The target was a TF-B3 domain-containing protein from Saliceae, and the sequence shown may be a single domain of it.

Target sequence: MEIFNKQLTRVDIDRQLVLPNNTRREALPFQGTRDIVIPITFGHDGVEVDVHCSCTTRRIAFTRGWVEIARNLRFNAGDFVALRREDNGRYKMTVRSGCLSRRRERERSGKEDRSDDQVI

Starting minibinder: QFSLSAIMKILILKNEKGEYEAEASLYRYKGKPYIYLFFFRNGRFSDIIRIPAEEFNREIFVRKLREFAQ

Structure prediction before any mutation:
Amino acid sequence: MEIFNKQLTRVDIDRQLVLPNNTRREALPFQGTRDIVIPITFGHDGVEVDVHCSCTTRRIAFTRGWVEIARNLRFNAGDFVALRREDNGRYKMTVRSGCLSRRRERERSGKEDRSDDQVI
Amino acid sequence: QFSLSAIMKILILKNEKGEYEAEASLYRYKGKPYIYLFFFRNGRFSDIIRIPAEEFNREIFVRKLREFAQ
């Protein structure tokens, strides 16, 4: 189930991710608190990274941990990030560039390339 | 637990199909040290894996990048 999908702004990358107004709030594990930690999974193997999430009456945001994710994974303004709750209850995040949104899945050349090349 | 960390090492593999990168960073996860490998294809994030730090070395680093670039 998709919880949100947002096109990133510069502020989102540099400070915190403000979740869109149409976020499925019921899918987020606020259990009577305004601040939680969500283990978000990335990549094929689902490696977990903890992100702090805070909720006010006006908005929900990813706070502590978010900027490190954006930096380490090289997110850019204009990229689209999506958060999904998987059937197993885990939270998975994916990112795509605005250019990639114009491609067919098959043209991403779905096969990973292999090589015998210089490694620097 | 996942805090600010410096990138320890970068490997780059260039071939006819593209430019592949792996960045290795040391993080503690649940009290244990791990190497997180961040993989990029033509500068774009593609995948991430986590390896116990005591099992990590240059041979493994190169092998994982080559596997990613397949």
């Amino acid at each position: 189930m998709e919880i949100f999908n947002k096109q990133l702004t510069r502020v989102d990358i540099d400070r915190q991710l403000v979740l869109p107004n149409n976020t499925r709030r019921e899918a987020l594990p606020f259990q009577g608190t305004r601040d939680i930690v969500i283990p978000i999974t990335f990549g094929h193997d689902g490696v977990e990274v903890d992100v702090h999430c805070s909720c006010t009456t006006r908005r929900i945001a990813f706070t502590r941990g978010w900027v490190e994710i954006a930096r380490n994974l090289r997110f850019n303004a204009g990229d689209f990030v999506a958060l999904r709750r998987e059937d197993n209850g885990r939270y998975k995040m994916t990112v795509r560039s605005g250019c990639l949104s114009r491609r067919r899945e098959r043209e991403r050349s779905g096969k990973e390339d292999r090589s015998d090349d210089q490694v620097i | 637990q996942f805090s600010l960390s410096a990138i320890m090492k970068i490997l780059i593999l260039k071939n006819e199909k593209g430019e592949y990168e792996a960045e290795a960073s040391l993080y503690r996860y649940k009290g244990k040290p791990y190497i997180y490998l961040f993989f990029f294809r033509n500068g774009r994030f593609s995948d991430i894996i986590r390896i116990p730090a005591e099992e990590f070395n240059r041979e493994i680093f190169v092998r994982k990048l080559r596997e990613f670039a397949q």

All structures and binding changes described here were computed, with each variant judged by the score given to its predicted interface, and none was measured.

## Candidate 1: positions 9 and 23

The first candidate changed binder Lys9 to Glu and Glu23 to Lys. Lys9, in strand 1, had no stable contact with the target, while Glu23, in strand 2, formed a salt bridge with target Arg74.

The pair was predicted to strengthen binding, and this design became the incumbent. Glu9 made no lasting contact either, but Lys23 hydrogen-bonded to the backbone of target Asn72, despite lying near the like charge of Arg74. The binder shifted, its Arg50 gaining a salt bridge with target Glu48 and its Tyr27 losing a hydrogen bond to Asn72. The new arrangement may have outweighed the lost interactions, although neither substitution could be credited alone.

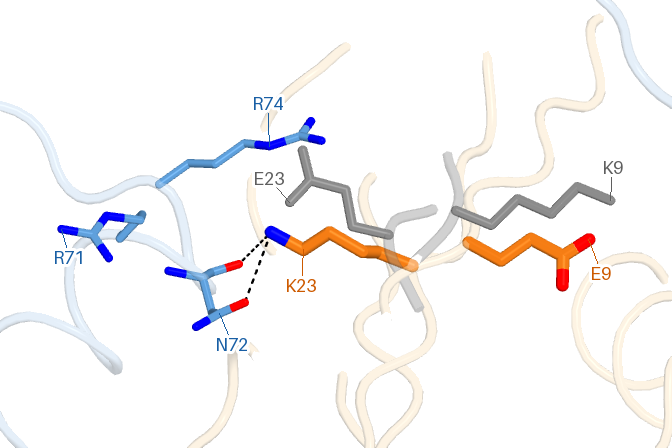
Glu23 to Lys and Lys9 to Glu are shown with target Arg71, Asn72 and Arg74, with old side chains gray, new ones orange and target residues blue. Throughout, dashed lines are the polar contacts of just the one model drawn; the description keeps to bonds found in a majority of the models.

## Candidate 2: position 48

Binder Ile48, which rested against target Phe42 and Val47 from strand 4, was changed to Leu.

The candidate was superior by the score and replaced the incumbent. Leu48 kept the same partners, so the contacts alone did not explain the gain. Leucine branches farther from the backbone than isoleucine and may have fitted this hydrophobic patch more comfortably.

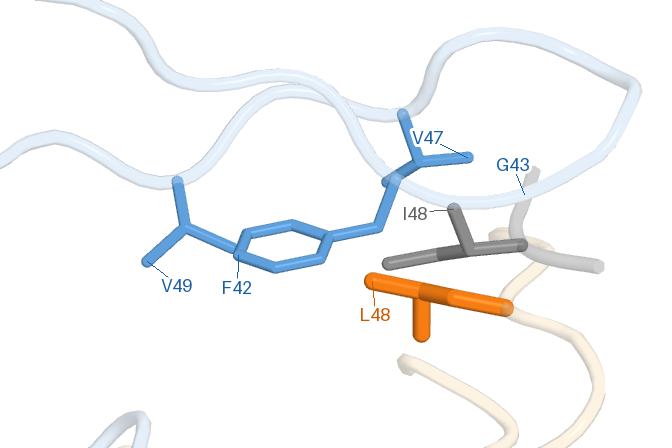
Ile48 to Leu is shown with target Phe42, Gly43, Val47 and Val49.

## Candidate 3: positions 14 and 43

Two binder substitutions came together, Lys14 to Arg in strand 1 and Gly43 to Asp in a loop. Lys14 had grazed target Gln118, and Gly43 had grazed target Arg74.

Predicted binding was essentially unchanged, so the incumbent stayed. Arg14 brushed target Asp113, Asp43 formed a salt bridge with Arg74, and binder Tyr27 gained a hydrogen bond to the backbone of target Asp50. An exposed salt bridge may barely repay the cost of displacing water from its charges.

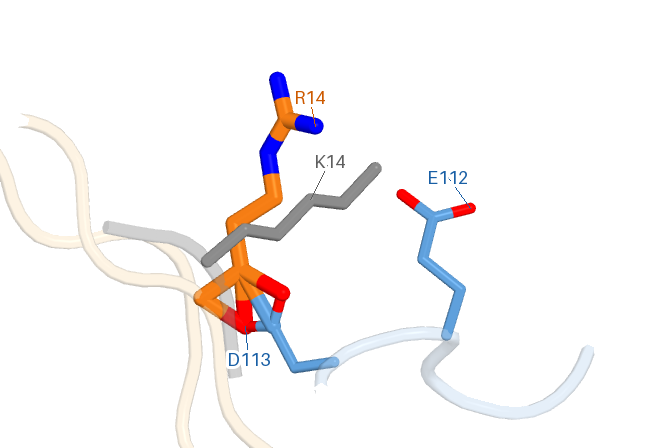
Lys14 to Arg is shown with target Glu112 and Asp113.

## Candidate 4: positions 4 and 36

This candidate changed binder Leu4 to Ile and Tyr36 to Asp. Leu4, in a loop, lay against target Val49 and made a backbone hydrogen bond to target Asn72. Tyr36, in strand 3, covered target Val47 and Val49 and hydrogen-bonded to the backbone of target Glu48.

The substitutions were predicted to destabilize the complex and were discarded. Neither new residue held a contact. The binder moved, losing the contacts of its Leu11 and Tyr29, while its Tyr27 and Arg50 found new ones. A small, charged aspartate is probably a poor cover for valines, though Ile4 may have shared the blame.

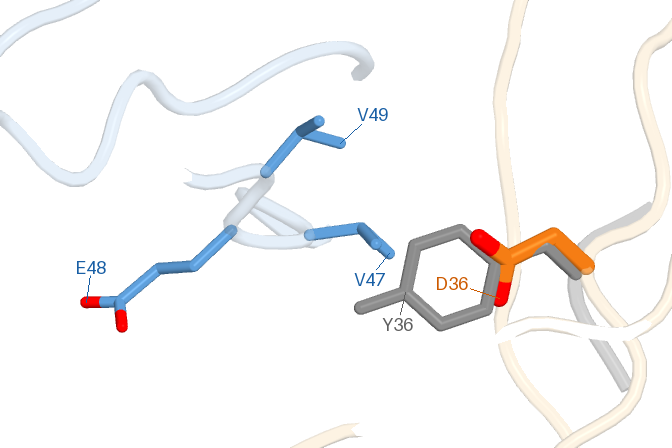
Tyr36 to Asp is shown with target Val47, Glu48 and Val49.

## Candidate 5: position 14

Binder Lys14, in light contact with target Gln118, was changed to Arg on its own.

The score could hardly separate this candidate from the incumbent, which was retained. The binder shifted, and Arg14 just reached target Arg108. Exchanging one long, positive side chain for another apparently mattered little at this edge.

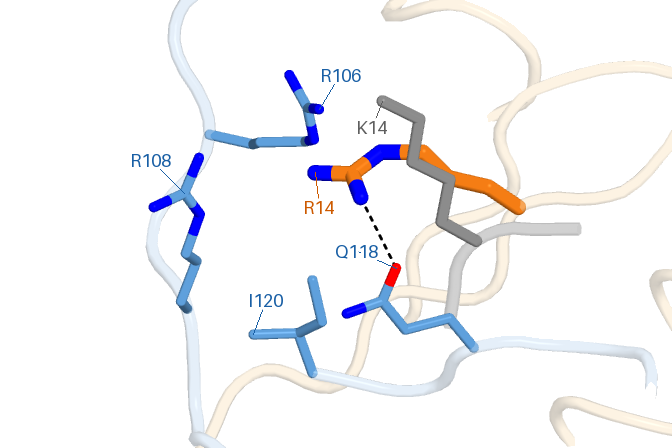
Lys14 to Arg is shown with target Arg106, Arg108, Gln118 and Ile120.

## Candidate 6: position 16

In a binder loop, Glu16 was changed to Gln. The glutamate had skimmed target Arg108, Asp113, Arg114 and Ser115.

The substitution was expected neither to help nor to hurt, and was set aside. Gln16 had no persistent partner, suggesting that the negative charge had gained little from this mixed-charge target loop.

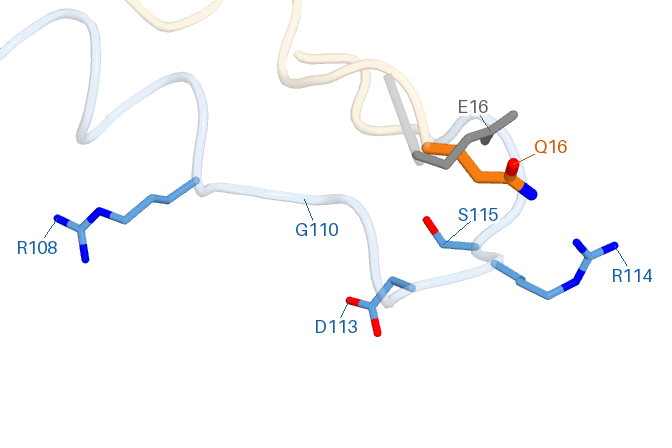
Glu16 to Gln is shown with target Arg108, Gly110, Asp113, Arg114 and Ser115.

## Candidate 7: position 49

Binder Ile49, in strand 4 and only marginally in contact with target Asp45 and Val47, was shortened to Val.

The incumbent remained, since predicted binding was about the same. Val49 in the binder kept both faint contacts, so isoleucine's extra carbon was probably contributing little.

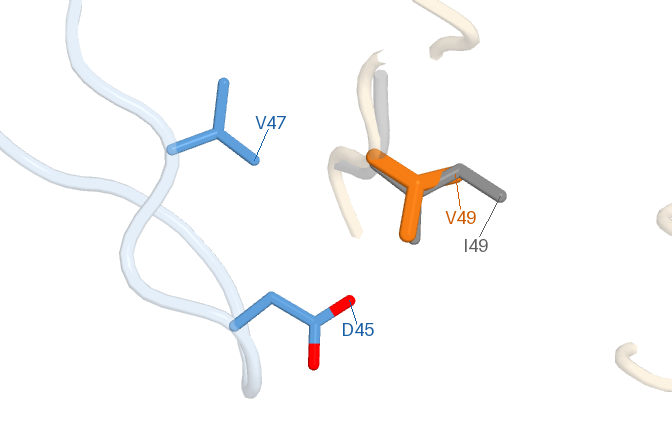
Ile49 to Val is shown with target Asp45 and Val47.

## Candidate 8: positions 14 and 16

Binder Lys14 to Arg was combined with Glu16 to Ser. The old residues had lightly met target Gln118 and the target loop around Asp113, respectively.

This pair was comparable by the score and was not adopted. Neither replacement engaged the target, and the binder shifted so that its Leu11 left target Val119. That contact was apparently dispensable here.

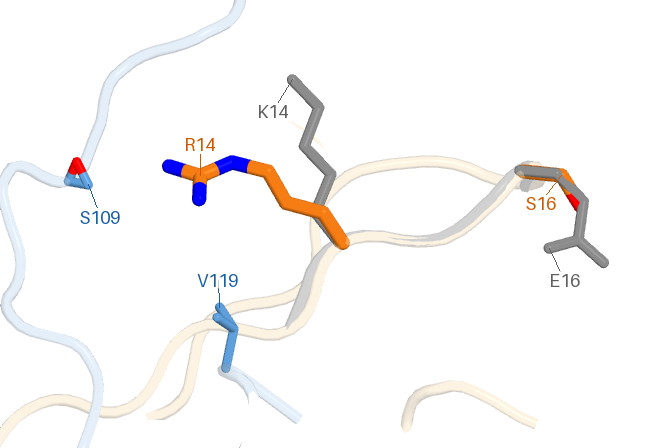
Lys14 to Arg and Glu16 to Ser are shown with target Ser109 and Val119, the old binder overlaid on the new pose.

## Candidate 9: positions 23 and 29

In binder strand 2, Lys23 was changed to Gln and Tyr29 to Ser. Lys23 had hydrogen-bonded to the backbone and side chain of target Asn72, near target Arg74. Tyr29 had lain across target Glu48 and Asp50, hydrogen-bonding to the latter.

Binding was predicted to weaken, and the incumbent stood. Gln23 hydrogen-bonded to Arg74 instead, while Ser29 lost touch with the target. Binder Phe2 settled against target Val49 and Glu68, but binder Leu4 and Tyr36 left that valine, and Tyr36 lost its hydrogen bond. Serine was probably too short to replace tyrosine, although the loss of Lys23 could also have mattered.

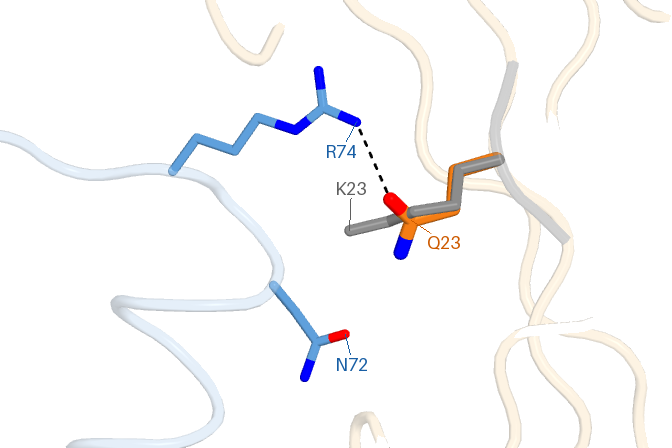
Lys23 to Gln is shown with target Asn72 and Arg74, the old binder overlaid on the new pose.

## Candidate 10: position 17

Binder Lys17, a loop residue without a regular target partner, was changed to Gln.

No appreciable change in binding was predicted, and Lys17 was kept. Gln17 also stayed clear of the target, which likely explained why removing the charge did so little.

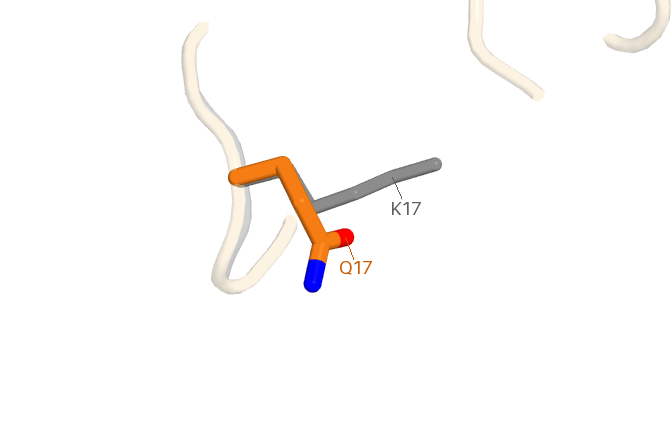
Lys17 to Gln is shown with the old binder overlaid on the new pose and no target residue near enough to draw.

## Candidate 11: positions 17 and 47

Here binder Lys17 was changed to Asp and Asp47 to Leu. Lys17 had been free of the target, whereas Asp47, in strand 4, hydrogen-bonded to the backbone and side chain of target His44.

The candidate was far inferior by the score and was rejected. Asp17 remained uninvolved, and Leu47 merely leaned on His44. Binder Tyr29 also lost target Asp50, and binder Leu48 lost target Phe42. Leucine's side chain cannot hydrogen-bond, so the loss of a polar anchor was the likelier cause, although it was not tested alone.

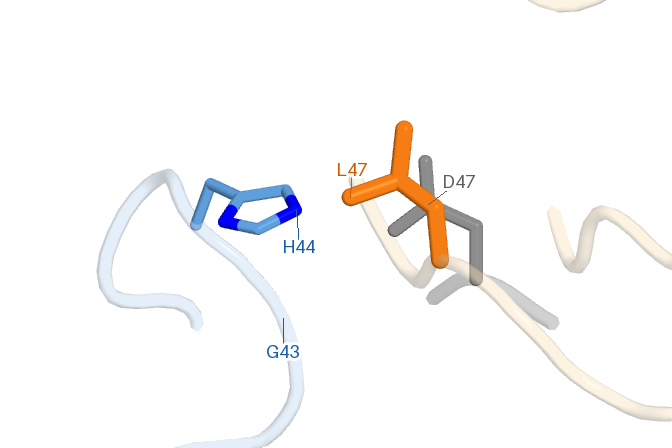
Asp47 to Leu is shown with target Gly43 and His44.

## Candidate 12: positions 4 and 49

Binder Leu4 was changed to Pro and Ile49 to Glu. Leu4 had contacted target Val49 and Asn72, while Ile49 had only brushed target Asp45 and Val47.

Together they were expected to hurt binding, so neither was kept. Pro4 made no stable contact, and Glu49 brought a negative charge close to Asp45. Binder Tyr27 and Arg50 gained hydrogen bonds, but binder Tyr29 and Tyr36 lost theirs. Charge repulsion, proline's constrained backbone or both could have been responsible.

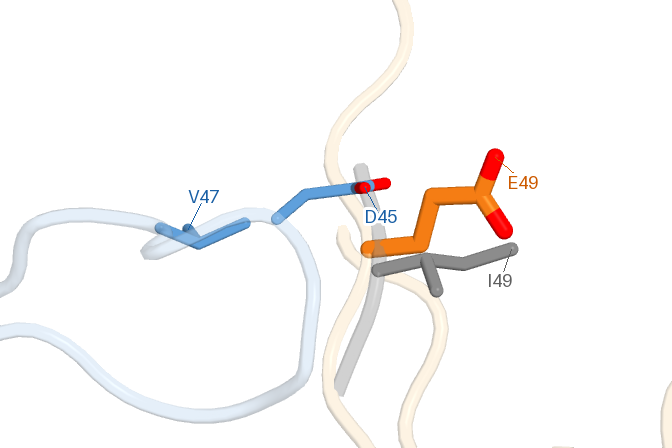
Ile49 to Glu is shown with target Asp45 and Val47.

## Candidate 13: position 3

Binder Ser3, a loop residue at the fringe of target Glu68, was changed to Lys.

The predicted stability of the complex hardly moved, leaving the incumbent in place. Lys3 formed no salt bridge with Glu68, and binder Leu4 slipped off target Val49. That packing was therefore probably not essential by itself.

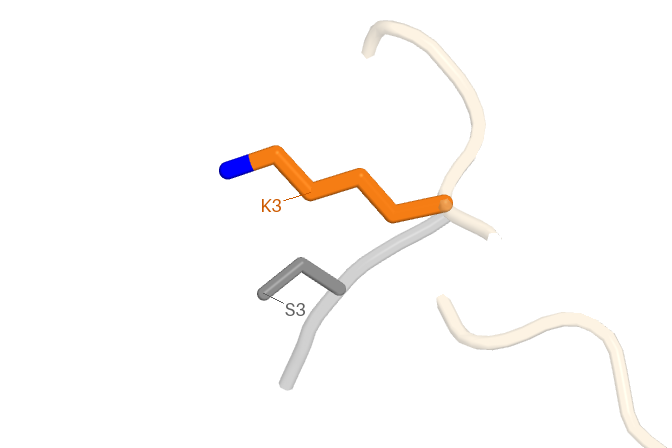
Ser3 to Lys is shown with the old binder overlaid on the new pose and no target residue within drawing range.

## Candidate 14: position 50

Binder Arg50, in strand 4, was changed to Ile. The arginine had lain along target Val47 and formed a salt bridge with target Glu48.

This single substitution was predicted to weaken binding greatly and was dropped. Ile50 still met Val47 but could not pair with Glu48. Binder Leu4 lost target Val49 and binder Tyr29 lost target Asp50, and new contacts from binder Ile12, Arg44 and Asp47 did not compensate. Arginine seemed to suit this site by offering both a greasy stem and a charged tip.

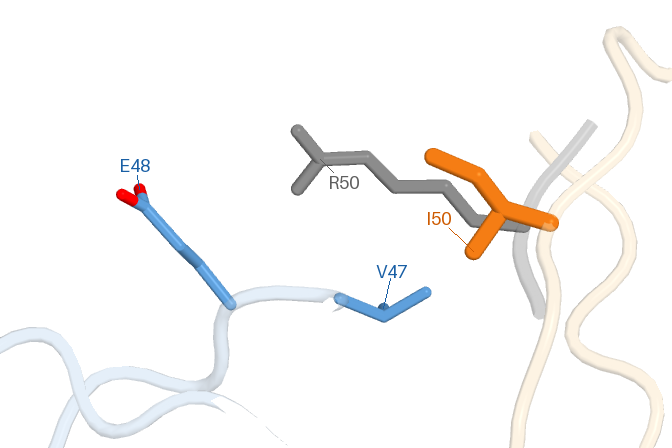
Arg50 to Ile is shown with target Val47 and Glu48.

## Candidate 15: positions 13 and 14

In binder strand 1, Leu13 was changed to Gly and Lys14 to Arg. Leu13 had rested on target Asp117, with Lys14 just reaching target Gln118.

By the score, the result was inferior, and the incumbent was retained. Both positions lost contact, the binder shifted, and its Leu11 left target Val119. Because Lys14 to Arg alone had been neutral, Gly13 was the probable cause. Glycine offers no side chain for packing and tends to loosen a strand.

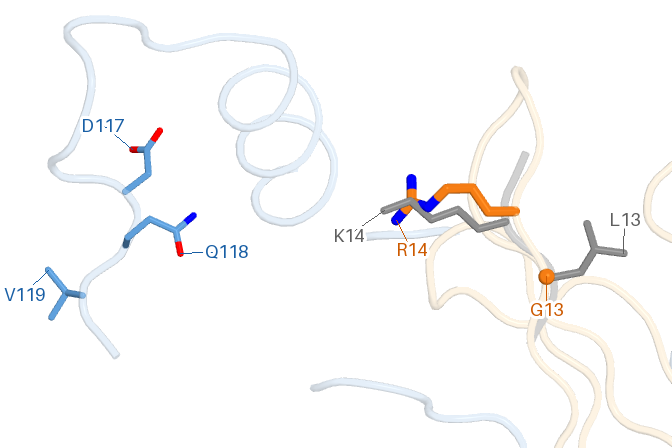
Leu13 to Gly and Lys14 to Arg are shown with target Asp117, Gln118 and Val119.

## Candidate 16: position 16

Binder Glu16, loosely adjacent to target Arg108 and Asp113 through Ser115, was changed to Ser on its own.

Predicted binding stayed about level, and the substitution was not carried forward. Ser16 only grazed Asp113. As with glutamine, the result suggested that this position contributed little.

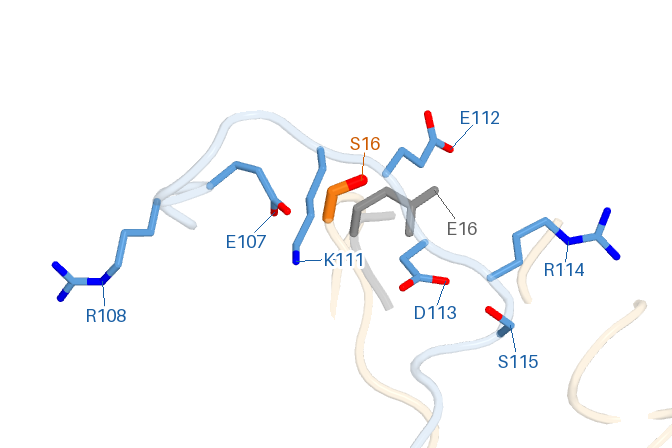
Glu16 to Ser is shown with target Glu107, Arg108, Lys111, Glu112, Asp113, Arg114 and Ser115.

## The final design and its interface

The best design overall was candidate 2, carrying Lys9 to Glu, Glu23 to Lys and Ile48 to Leu. It was far superior to the start by the score, and its interface was predicted with confidence.

Final sequence: QFSLSAIMEILILKNEKGEYEAKASLYRYKGKPYIYLFFFRNGRFSDLIRIPAEEFNREIFVRKLREFAQ

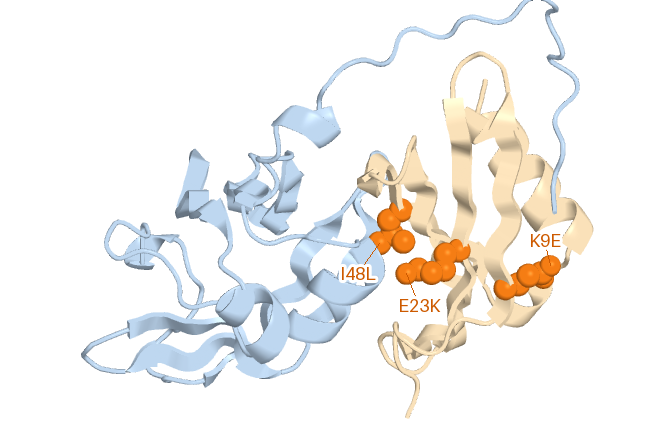
The final complex is shown with the target pale blue, the binder pale orange and side chains that differ from the start as orange spheres.

The predictions favored a binder that matched the mixed chemistry of the target from Phe42 to Asp50. In binder strand 4, this meant a hydrogen-bonding Asp47 for target His44, a hydrophobic Leu48 for target Phe42 and Val47, and a long, positive Arg50 for target Glu48. Binder Tyr29 and Tyr36 added both ring packing and hydrogen bonds, with Leu4 alongside.

Target Asn72 through Arg74 formed another patch, met by binder Lys23, Glu21 and the rings of Phe38, Phe40 and Phe45. Binder Arg44 paired with target Asp79, while binder Leu11, Ile12, Leu13 and Val62 held the target's tail. Of these, only positions 13 and 23 were varied.

The predictions argued most strongly against a hydrophobic replacement for binder Arg50 and, with less certainty about the cause, for Asp47. Paired substitutions also cautioned against small replacements for Tyr29 or Tyr36, glycine at 13, proline at 4 and a negative charge at 49. The substitutions tested alone at binder positions 3, 14, 16 and 17 made little predicted difference.